Target, a DUF4232 domain-containing protein from Streptomyces himalayensis: MGLRAQTVTLTNCGKQPYRLNGYPSVRVLDENGKVMDGVKAVQGTDSIPMAPPEDAEPGPLILDPGESAQTNLVWRSGAQAGTYLRIAPAAGDEPVTVRVADPLDIGPEGELGATAWHMAEDETAPARPMTAAPTEGAAARR

Starting antibody Fv: VH: EVKLQESGPSLVKPSQTLSLTCSVTGDNLTKMQISWIRQFPGNRLEYMGFVSSSGDTIYNPSLKSRISITRDTSKNQYYLDLNSVTTEDTAVYYCANLRRGYWGQGTTVTVSS VL: DIELTQSPATLSVTPGNSVSISCRASQSLTLFFLGQQLFWYQQKSHESPRLLIKYAKILESGIPSRFSGSGSGTDFTLSINSVETEDLAVYFCQQNVTEPLTFGGGTKLEIK

Co-folded model of the target and the binder:
Amino acid sequence: MGLRAQTVTLTNCGKQPYRLNGYPSVRVLDENGKVMDGVKAVQGTDSIPMAPPEDAEPGPLILDPGESAQTNLVWRSGAQAGTYLRIAPAAGDEPVTVRVADPLDIGPEGELGATAWHMAEDETAPARPMTAAPTEGAAARR
Amino acid sequence: EVKLQESGPSLVKPSQTLSLTCSVTGDNLTKMQISWIRQFPGNRLEYMGFVSSSGDTIYNPSLKSRISITRDTSKNQYYLDLNSVTTEDTAVYYCANLRRGYWGQGTTVTVSS
Amino acid sequence: DIELTQSPATLSVTPGNSVSISCRASQSLTLFFLGQQLFWYQQKSHESPRLLIKYAKILESGIPSRFSGSGSGTDFTLSINSVETEDLAVYFCQQNVTEPLTFGGGTKLEIK
Repeated sequence: MGLRAQTVTLTNCGKQPYRLNGYPSVRVLDENGKVMDGVKAVQGTDSIPMAPPEDAEPGPLILDPGESAQTNLVWRSGAQAGTYLRIAPAAGDEPVTVRVADPLDIGPEGELGATAWHMAEDETAPARPMTAAPTEGAAARR
Repeated sequence: EVKLQESGPSLVKPSQTLSLTCSVTGDNLTKMQISWIRQFPGNRLEYMGFVSSSGDTIYNPSLKSRISITRDTSKNQYYLDLNSVTTEDTAVYYCANLRRGYWGQGTTVTVSS
Repeated sequence: DIELTQSPATLSVTPGNSVSISCRASQSLTLFFLGQQLFWYQQKSHESPRLLIKYAKILESGIPSRFSGSGSGTDFTLSINSVETEDLAVYFCQQNVTEPLTFGGGTKLEIK
């Protein structure tokens, strides 16, 4: 079982500033679109063996139109194959479902750590598009 | 500001179970990850296993039939049991939080008849 | 398992000179986003290991700046500039890519 990571990017495709704070709400879905009950998303990386500490403290961000924020998903690999993410900017927000480019191979522990949202700094992250339109309805892109 | 301390017997007979305790003290003890590492005579280090902050365990496959790592979070104690020991299990045993770089002082265990 | 091979097994050096210690991994230690999953430890006689370098090249807090790390992929180096007598120790590399986590065999630094 090895350490894995994947970046999810949220872009404000709306016309208004979008407020973002803390951690995403994440569920992992199998190829049939069913929630994988054996997989638990957790806030931060503290429960993922030897995962790096979070670089960013949770806190408020403002995304102007066209700006993006990122969360990093970190897990130990295994046989639980995730095909989709159901992800929202925060718990209680409207989620979107996105297909992952490469299946998430989640370990038997079933934990997937998500870092706090942080401003995207460059374009080196893998393409994991997410619709960013929590209040105004906008299309996601990477 | 976090201290780890191993305790347990220094001598164990072959075929018995080696049982060690790691006591953790200090600040911010929620979310601790604890690994057990042993060091054989001649300095070789071997990662034995891990217990996560959520209580999930990972064991080195070379030991998985003999090892058990458990915890009591109300006491901030973490336990290592290694069954059916032989003289080849003679080592210094450490508990550690490898992610943060905290190591206990180690406890020497000799397996001898 | 990822095998880590350290060389040399033993070094002897006069204080004030510089040394380098090699760690070679049997497969790449580079993870996307997470970087080089290679760590260096120092262990003095009768002490537990002490973390020196994280992620191949990030110096742990409180470690003297004469220590540095470099490398990527499968080849890594720990360097000590202007070695001091207190640097007498065994040095280990450790990988965090695959379970079980593994350590190199160690390099003993002797001071003359």

The site comprised target Met1–Thr7, the Thr45–Asp55 loop, and strand residues Asn72, Val74, Arg76 and Glu111. Antibody residues are labelled heavy or light and numbered sequentially along each chain; unlabelled residues belong to the target. All structures were modelled, and whether a change strengthened, weakened or maintained binding was decided by computation, without measurement.

Light p.Phe32Pro/p.Glu99Leu was a better predicted binder than the starting design and became the parent. In CDR-L3, light Leu99 kept the glutamate's main-chain hydrogen bond and packing with Met1 and also lay against Arg76, whose aliphatic stem can suit a nonpolar neighbour. Light position 32, in CDR-L1, only grazed the target before and after, so the leucine was the more evident, though unproven, contributor.

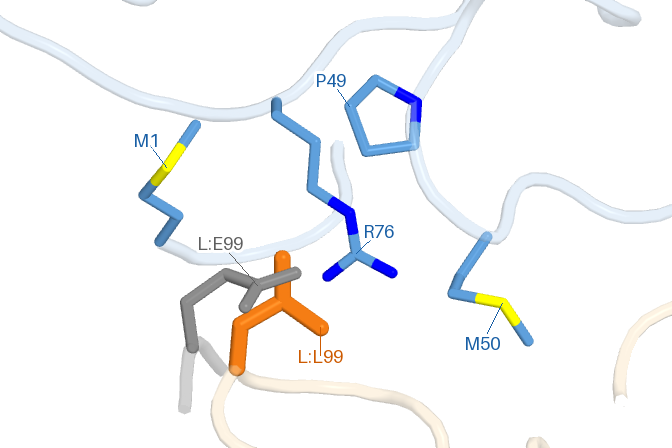
Light p.Glu99Leu near Met1, Met50 and Arg76, with the old side chain gray, the new one orange and target residues blue. Dashes in these pictures mark polar contacts in a single prediction; a bond that most other predictions lack is treated as absent in the text.

Heavy p.Arg99Tyr with light p.Pro32Gly was predicted to be severely damaging, and no reliable binding arrangement emerged. In the parent, heavy Arg99 of CDR-H3 formed a salt bridge with Asp46, hydrogen-bonded to the Ala51 backbone and rested against Met50 and Pro53. A rigid aromatic ring may have fitted this loop badly, or glycine may have loosened CDR-L1.

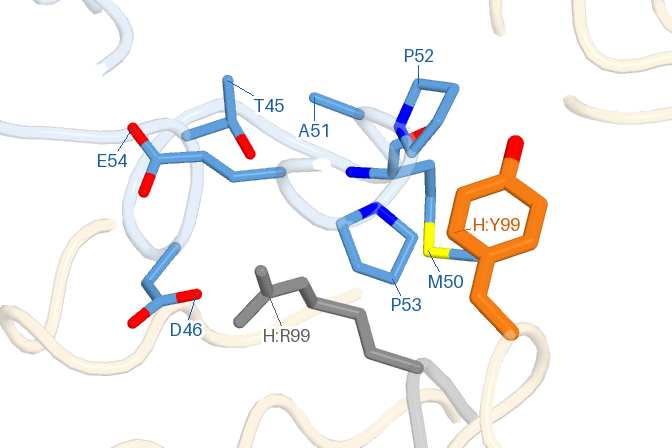
Heavy p.Arg99Tyr beside Thr45, Asp46 and Met50–Glu54.

Heavy p.Ser53Ile with light p.Val97Tyr was a poorer predicted binder. In CDR-H2, isoleucine could touch Asp46 but lacked the hydroxyl with which heavy Ser53 could bond to its backbone, a plausible cost. Light Tyr97 merely preserved the valine's main-chain bonds to Leu3 and Arg76.

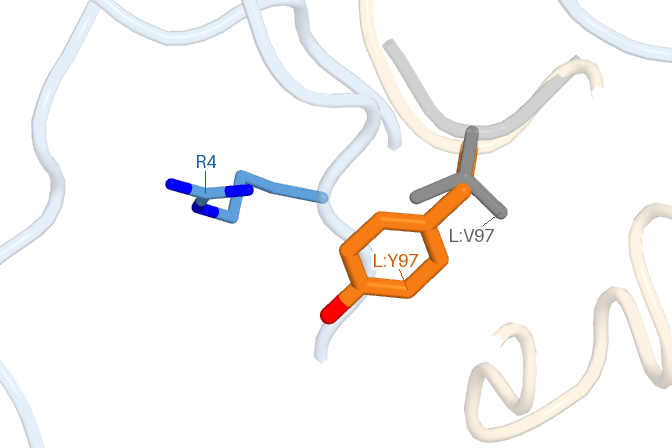
Light p.Val97Tyr beside Arg4.

Heavy p.Ser35Phe/p.Arg99Lys was expected to be a weaker binder. Heavy Phe35, in CDR-H1, reached Pro49 and Met50, where serine had only brushed the latter. Heavy Lys99 retained the Asp46 salt bridge but lost Met50, and heavy Ser53 lost its bond to Asp46. The added aromatic contact apparently did not offset these losses.

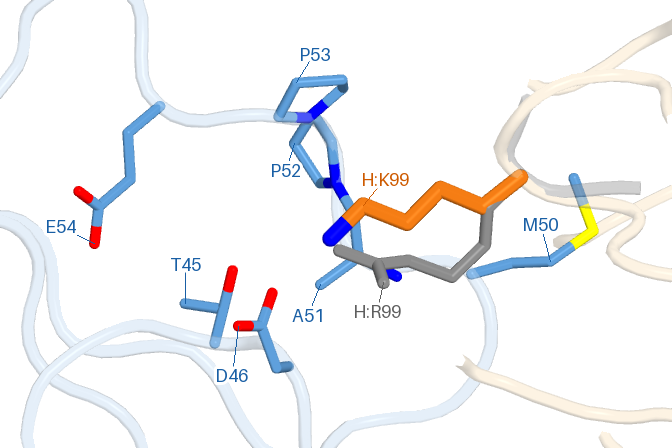
Heavy p.Arg99Lys beside Thr45, Asp46 and Met50–Glu54.

Light p.Leu31Val/p.Val97Asn was predicted to be advantageous, and both changes were carried forward. Light Val31, in CDR-L1, contacted Arg4 as well as Leu3, while light Asn97 maintained the main-chain bonds to Leu3 and Arg76. Light Phe33 exchanged Asn72 for Gln6, and light Asn96 gained contact with Met50. The shorter valine may have let CDR-L1 settle better along the target's N-terminal strand.

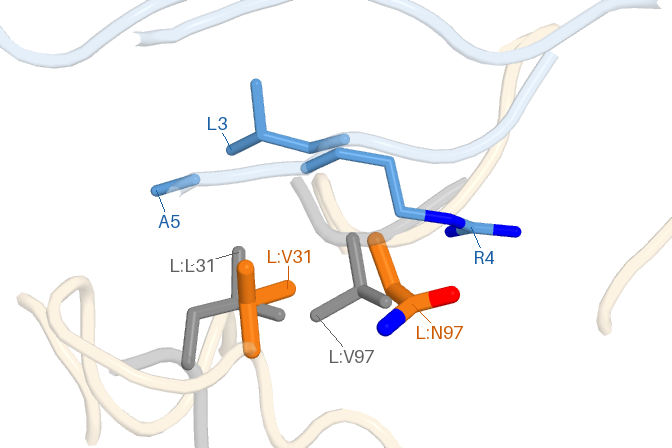
Light p.Leu31Val/p.Val97Asn alongside Leu3, Arg4 and Ala5.

Heavy p.Arg99Gly with light p.Phe33Tyr was a poorer predicted binder than this new parent. Glycine surrendered the Asp46 salt bridge and the hydrogen bonds to Thr45, Ala51 and Pro52, and scarcely reached Met50 or Pro53. Light Tyr33 stayed on Ala5–Thr7 and extended to Arg128. The lost arginine contacts, added flexibility in CDR-H3 or the larger light-chain side chain could each have contributed.

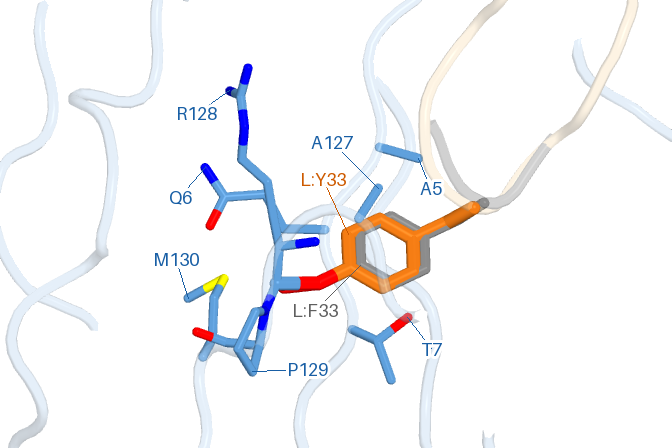
Light p.Phe33Tyr near Ala5–Thr7 and Ala127–Met130.

Light p.Phe33Trp/p.Leu99Gln was predicted to be damaging. Light Trp33 kept the Ala5–Thr7 contacts, adding a hydrogen bond to Thr7 and contact with Met130. Light Gln99 retained the main-chain bond to Met1 but no longer packed against Met1 or Arg76, consistent with a preference for a nonpolar side chain there.

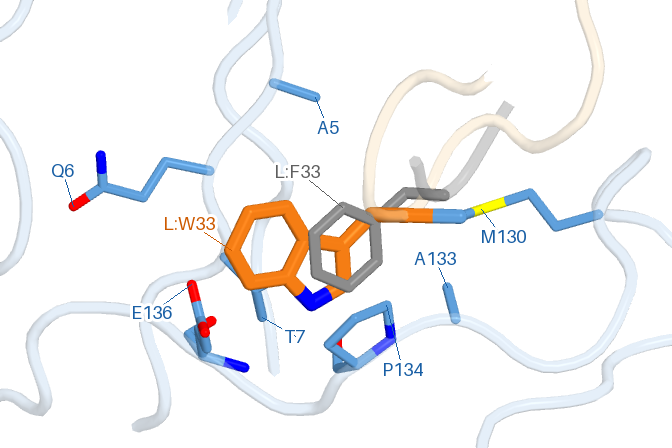
Light p.Phe33Trp near Ala5–Thr7 and Met130.

Heavy p.Leu98Ile/p.Arg99Ser was predicted to be tolerated, with no clear gain, and the parent was retained. Heavy Ile98 largely withdrew from Met50, and heavy Ser99 gave up the arginine's salt bridge and hydrogen bonds. Heavy Tyr47 and heavy Phe50 closed against Met50, perhaps compensating, although light Asn96 lost that contact. The Asp46 salt bridge thus appeared dispensable in this combination.

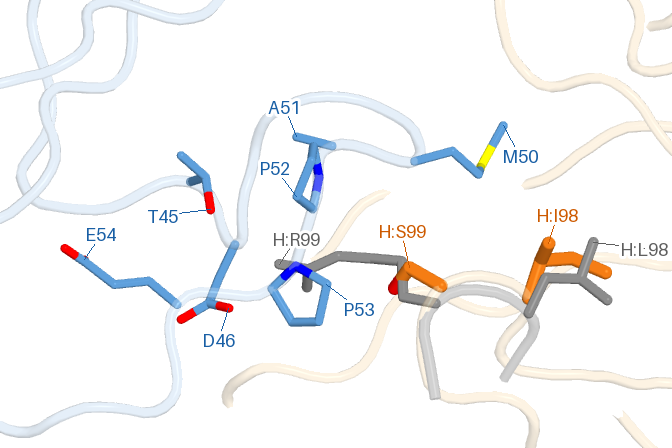
Heavy p.Leu98Ile/p.Arg99Ser beside Thr45, Asp46 and Met50–Glu54.

Light p.Val31Ala/p.Tyr55Trp was expected to be a much weaker binder. Light Ala31 lost Arg4 and only skimmed Leu3, suggesting that it was too small to cover the strand. In CDR-L2, light Trp55 spread from Pro52 onto Pro53, while heavy Arg100 lost its contact with Pro53, possibly displaced by the larger ring.

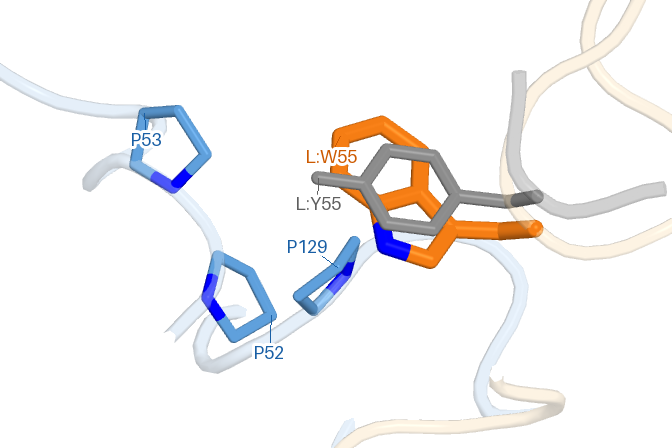
Light p.Tyr55Trp near Pro52, Pro53 and Pro129.

Light p.Leu99Arg/p.Leu101Asn was a far poorer predicted binder and could not be placed on the target with confidence. In the parent, light Leu99 lay against Met1 and Arg76, and light Leu101 against Met50. The changes probably stripped nonpolar cover from both methionines while bringing a positive charge close to Arg76.

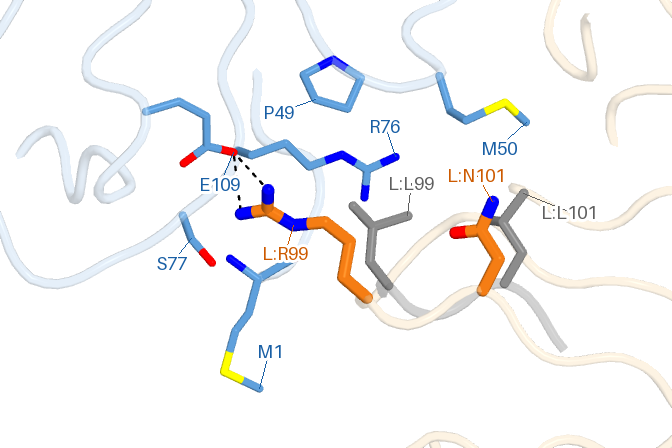
Light p.Leu99Arg/p.Leu101Asn near Met1, Pro49, Met50 and Arg76.

Heavy p.Ser54Thr with light p.Leu101Phe was expected to be a weaker binder. Heavy position 54 remained at the fringe of Ser47 and Glu111. Light Phe101 kept Met50 and reached Arg76, but that arginine lost its hydrogen bond with light Asn96 and its packing with light Leu99. The ring may have crowded this part of the interface.

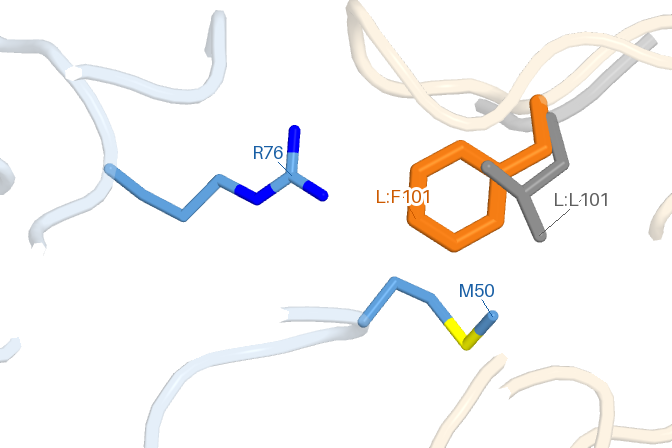
Light p.Leu101Phe beside Met50 and Arg76.

Heavy p.Asp56Tyr with light p.Thr98Gln was predicted to be roughly neutral and was not adopted. Heavy Tyr56, in CDR-H2, removed a negative charge near Glu109 and Glu111 and leaned against Glu109. Light Gln98, like threonine, made only glancing contact with Met1, Gly2 and Arg76. Any electrostatic relief may have been small, or offset by light Asn96 parting from Met50.

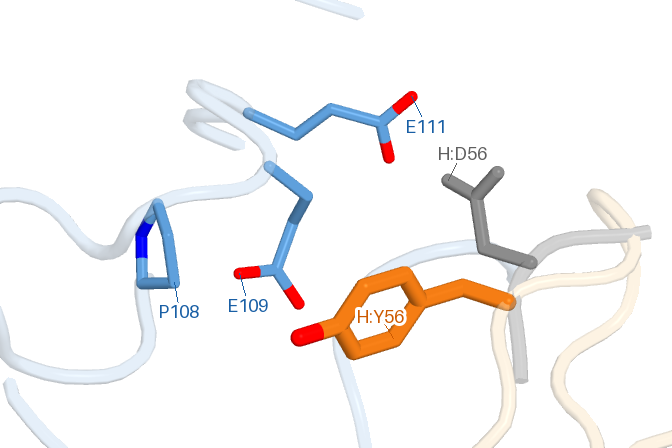
Heavy p.Asp56Tyr near Pro108, Glu109 and Glu111.

Heavy p.Arg99Lys with light p.Thr98Asp was predicted to be damaging. Heavy Lys99 bonded to the backbones of Thr45 and Ala51 and still touched Met50 and Pro53, but lost the Asp46 salt bridge and the Pro52 bond. Light Asp98 gained hydrogen bonds to the Met1 and Gly2 backbones. Since serine had been tolerated at heavy position 99, the missing salt bridge alone did not explain the result.

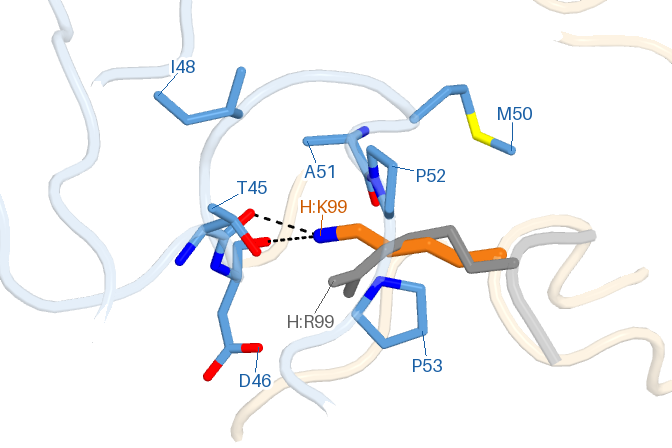
Heavy p.Arg99Lys beside Thr45, Asp46, Ile48 and Met50–Pro53.

Light p.Phe33Val/p.Leu101Val was expected to be a stronger binder and replaced the parent. Light Val33 kept Ala5 and Gln6 and exchanged Thr7 for Asn72. Light Val101 retreated from Met50, which heavy Tyr47 and heavy Phe50 now contacted, while light Asn96 lost hydrogen bonds to Arg76 and the Met50 backbone. The smaller side chains may have allowed a closer overall fit, though neither was tested alone.

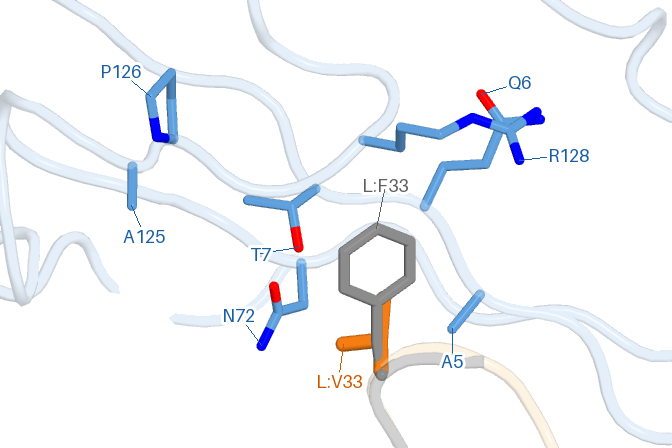
Light p.Phe33Val near Ala5–Thr7 and Asn72.

This variant was the best overall and a far better predicted binder than the starting design, with a confidently modelled interface. It carried light p.Leu31Val/p.Phe32Pro/p.Phe33Val/p.Val97Asn/p.Glu99Leu/p.Leu101Val and an unchanged heavy chain.

Final Fv: VH: EVKLQESGPSLVKPSQTLSLTCSVTGDNLTKMQISWIRQFPGNRLEYMGFVSSSGDTIYNPSLKSRISITRDTSKNQYYLDLNSVTTEDTAVYYCANLRRGYWGQGTTVTVSS VL: DIELTQSPATLSVTPGNSVSISCRASQSLTVPVLGQQLFWYQQKSHESPRLLIKYAKILESGIPSRFSGSGSGTDFTLSINSVETEDLAVYFCQQNNTLPVTFGGGTKLEIK

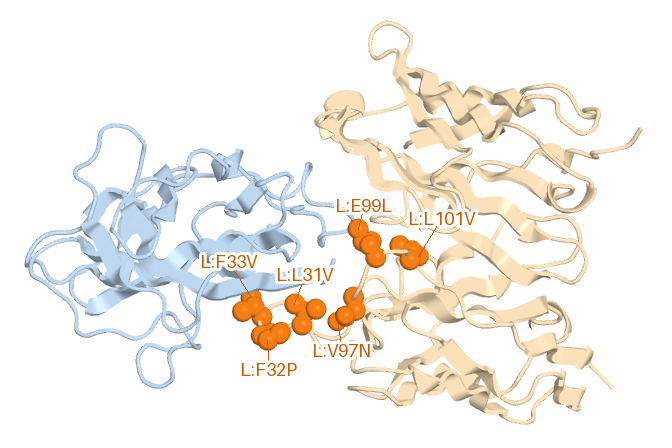
The final complex, with the target pale blue, the antibody pale orange and side chains differing from the start as orange spheres.

Because changes were always paired, preferences at single positions remained inferences. Along the target's N-terminus, the predictions favored compact nonpolar side chains: valine at light 31 and 33, and leucine at light 99 against Met1 and Arg76. Light Asn97 and light Leu99 anchored this segment through main-chain hydrogen bonds. Met50 was best accommodated by heavy Tyr47, heavy Phe50 and heavy Leu98, with a small aliphatic residue at light 101. The surrounding loop suited hydrogen-bonding side chains at heavy Gln33, heavy Ser53 and heavy Arg99, the last bridging to Asp46, although serine there was tolerated alongside heavy Ile98.

The predictions disfavored variants with larger aromatics at light 33 or 55, aromatics at light 97, light 101 or heavy 35, alanine at light 31, polar or charged residues at light 99, asparagine at light 101, isoleucine at heavy 53, or tyrosine, glycine or lysine at heavy 99. Overall, they favored modest side chains that fitted together around Leu3, Met50 and Arg76 over bulky ones that simply reached more of the target.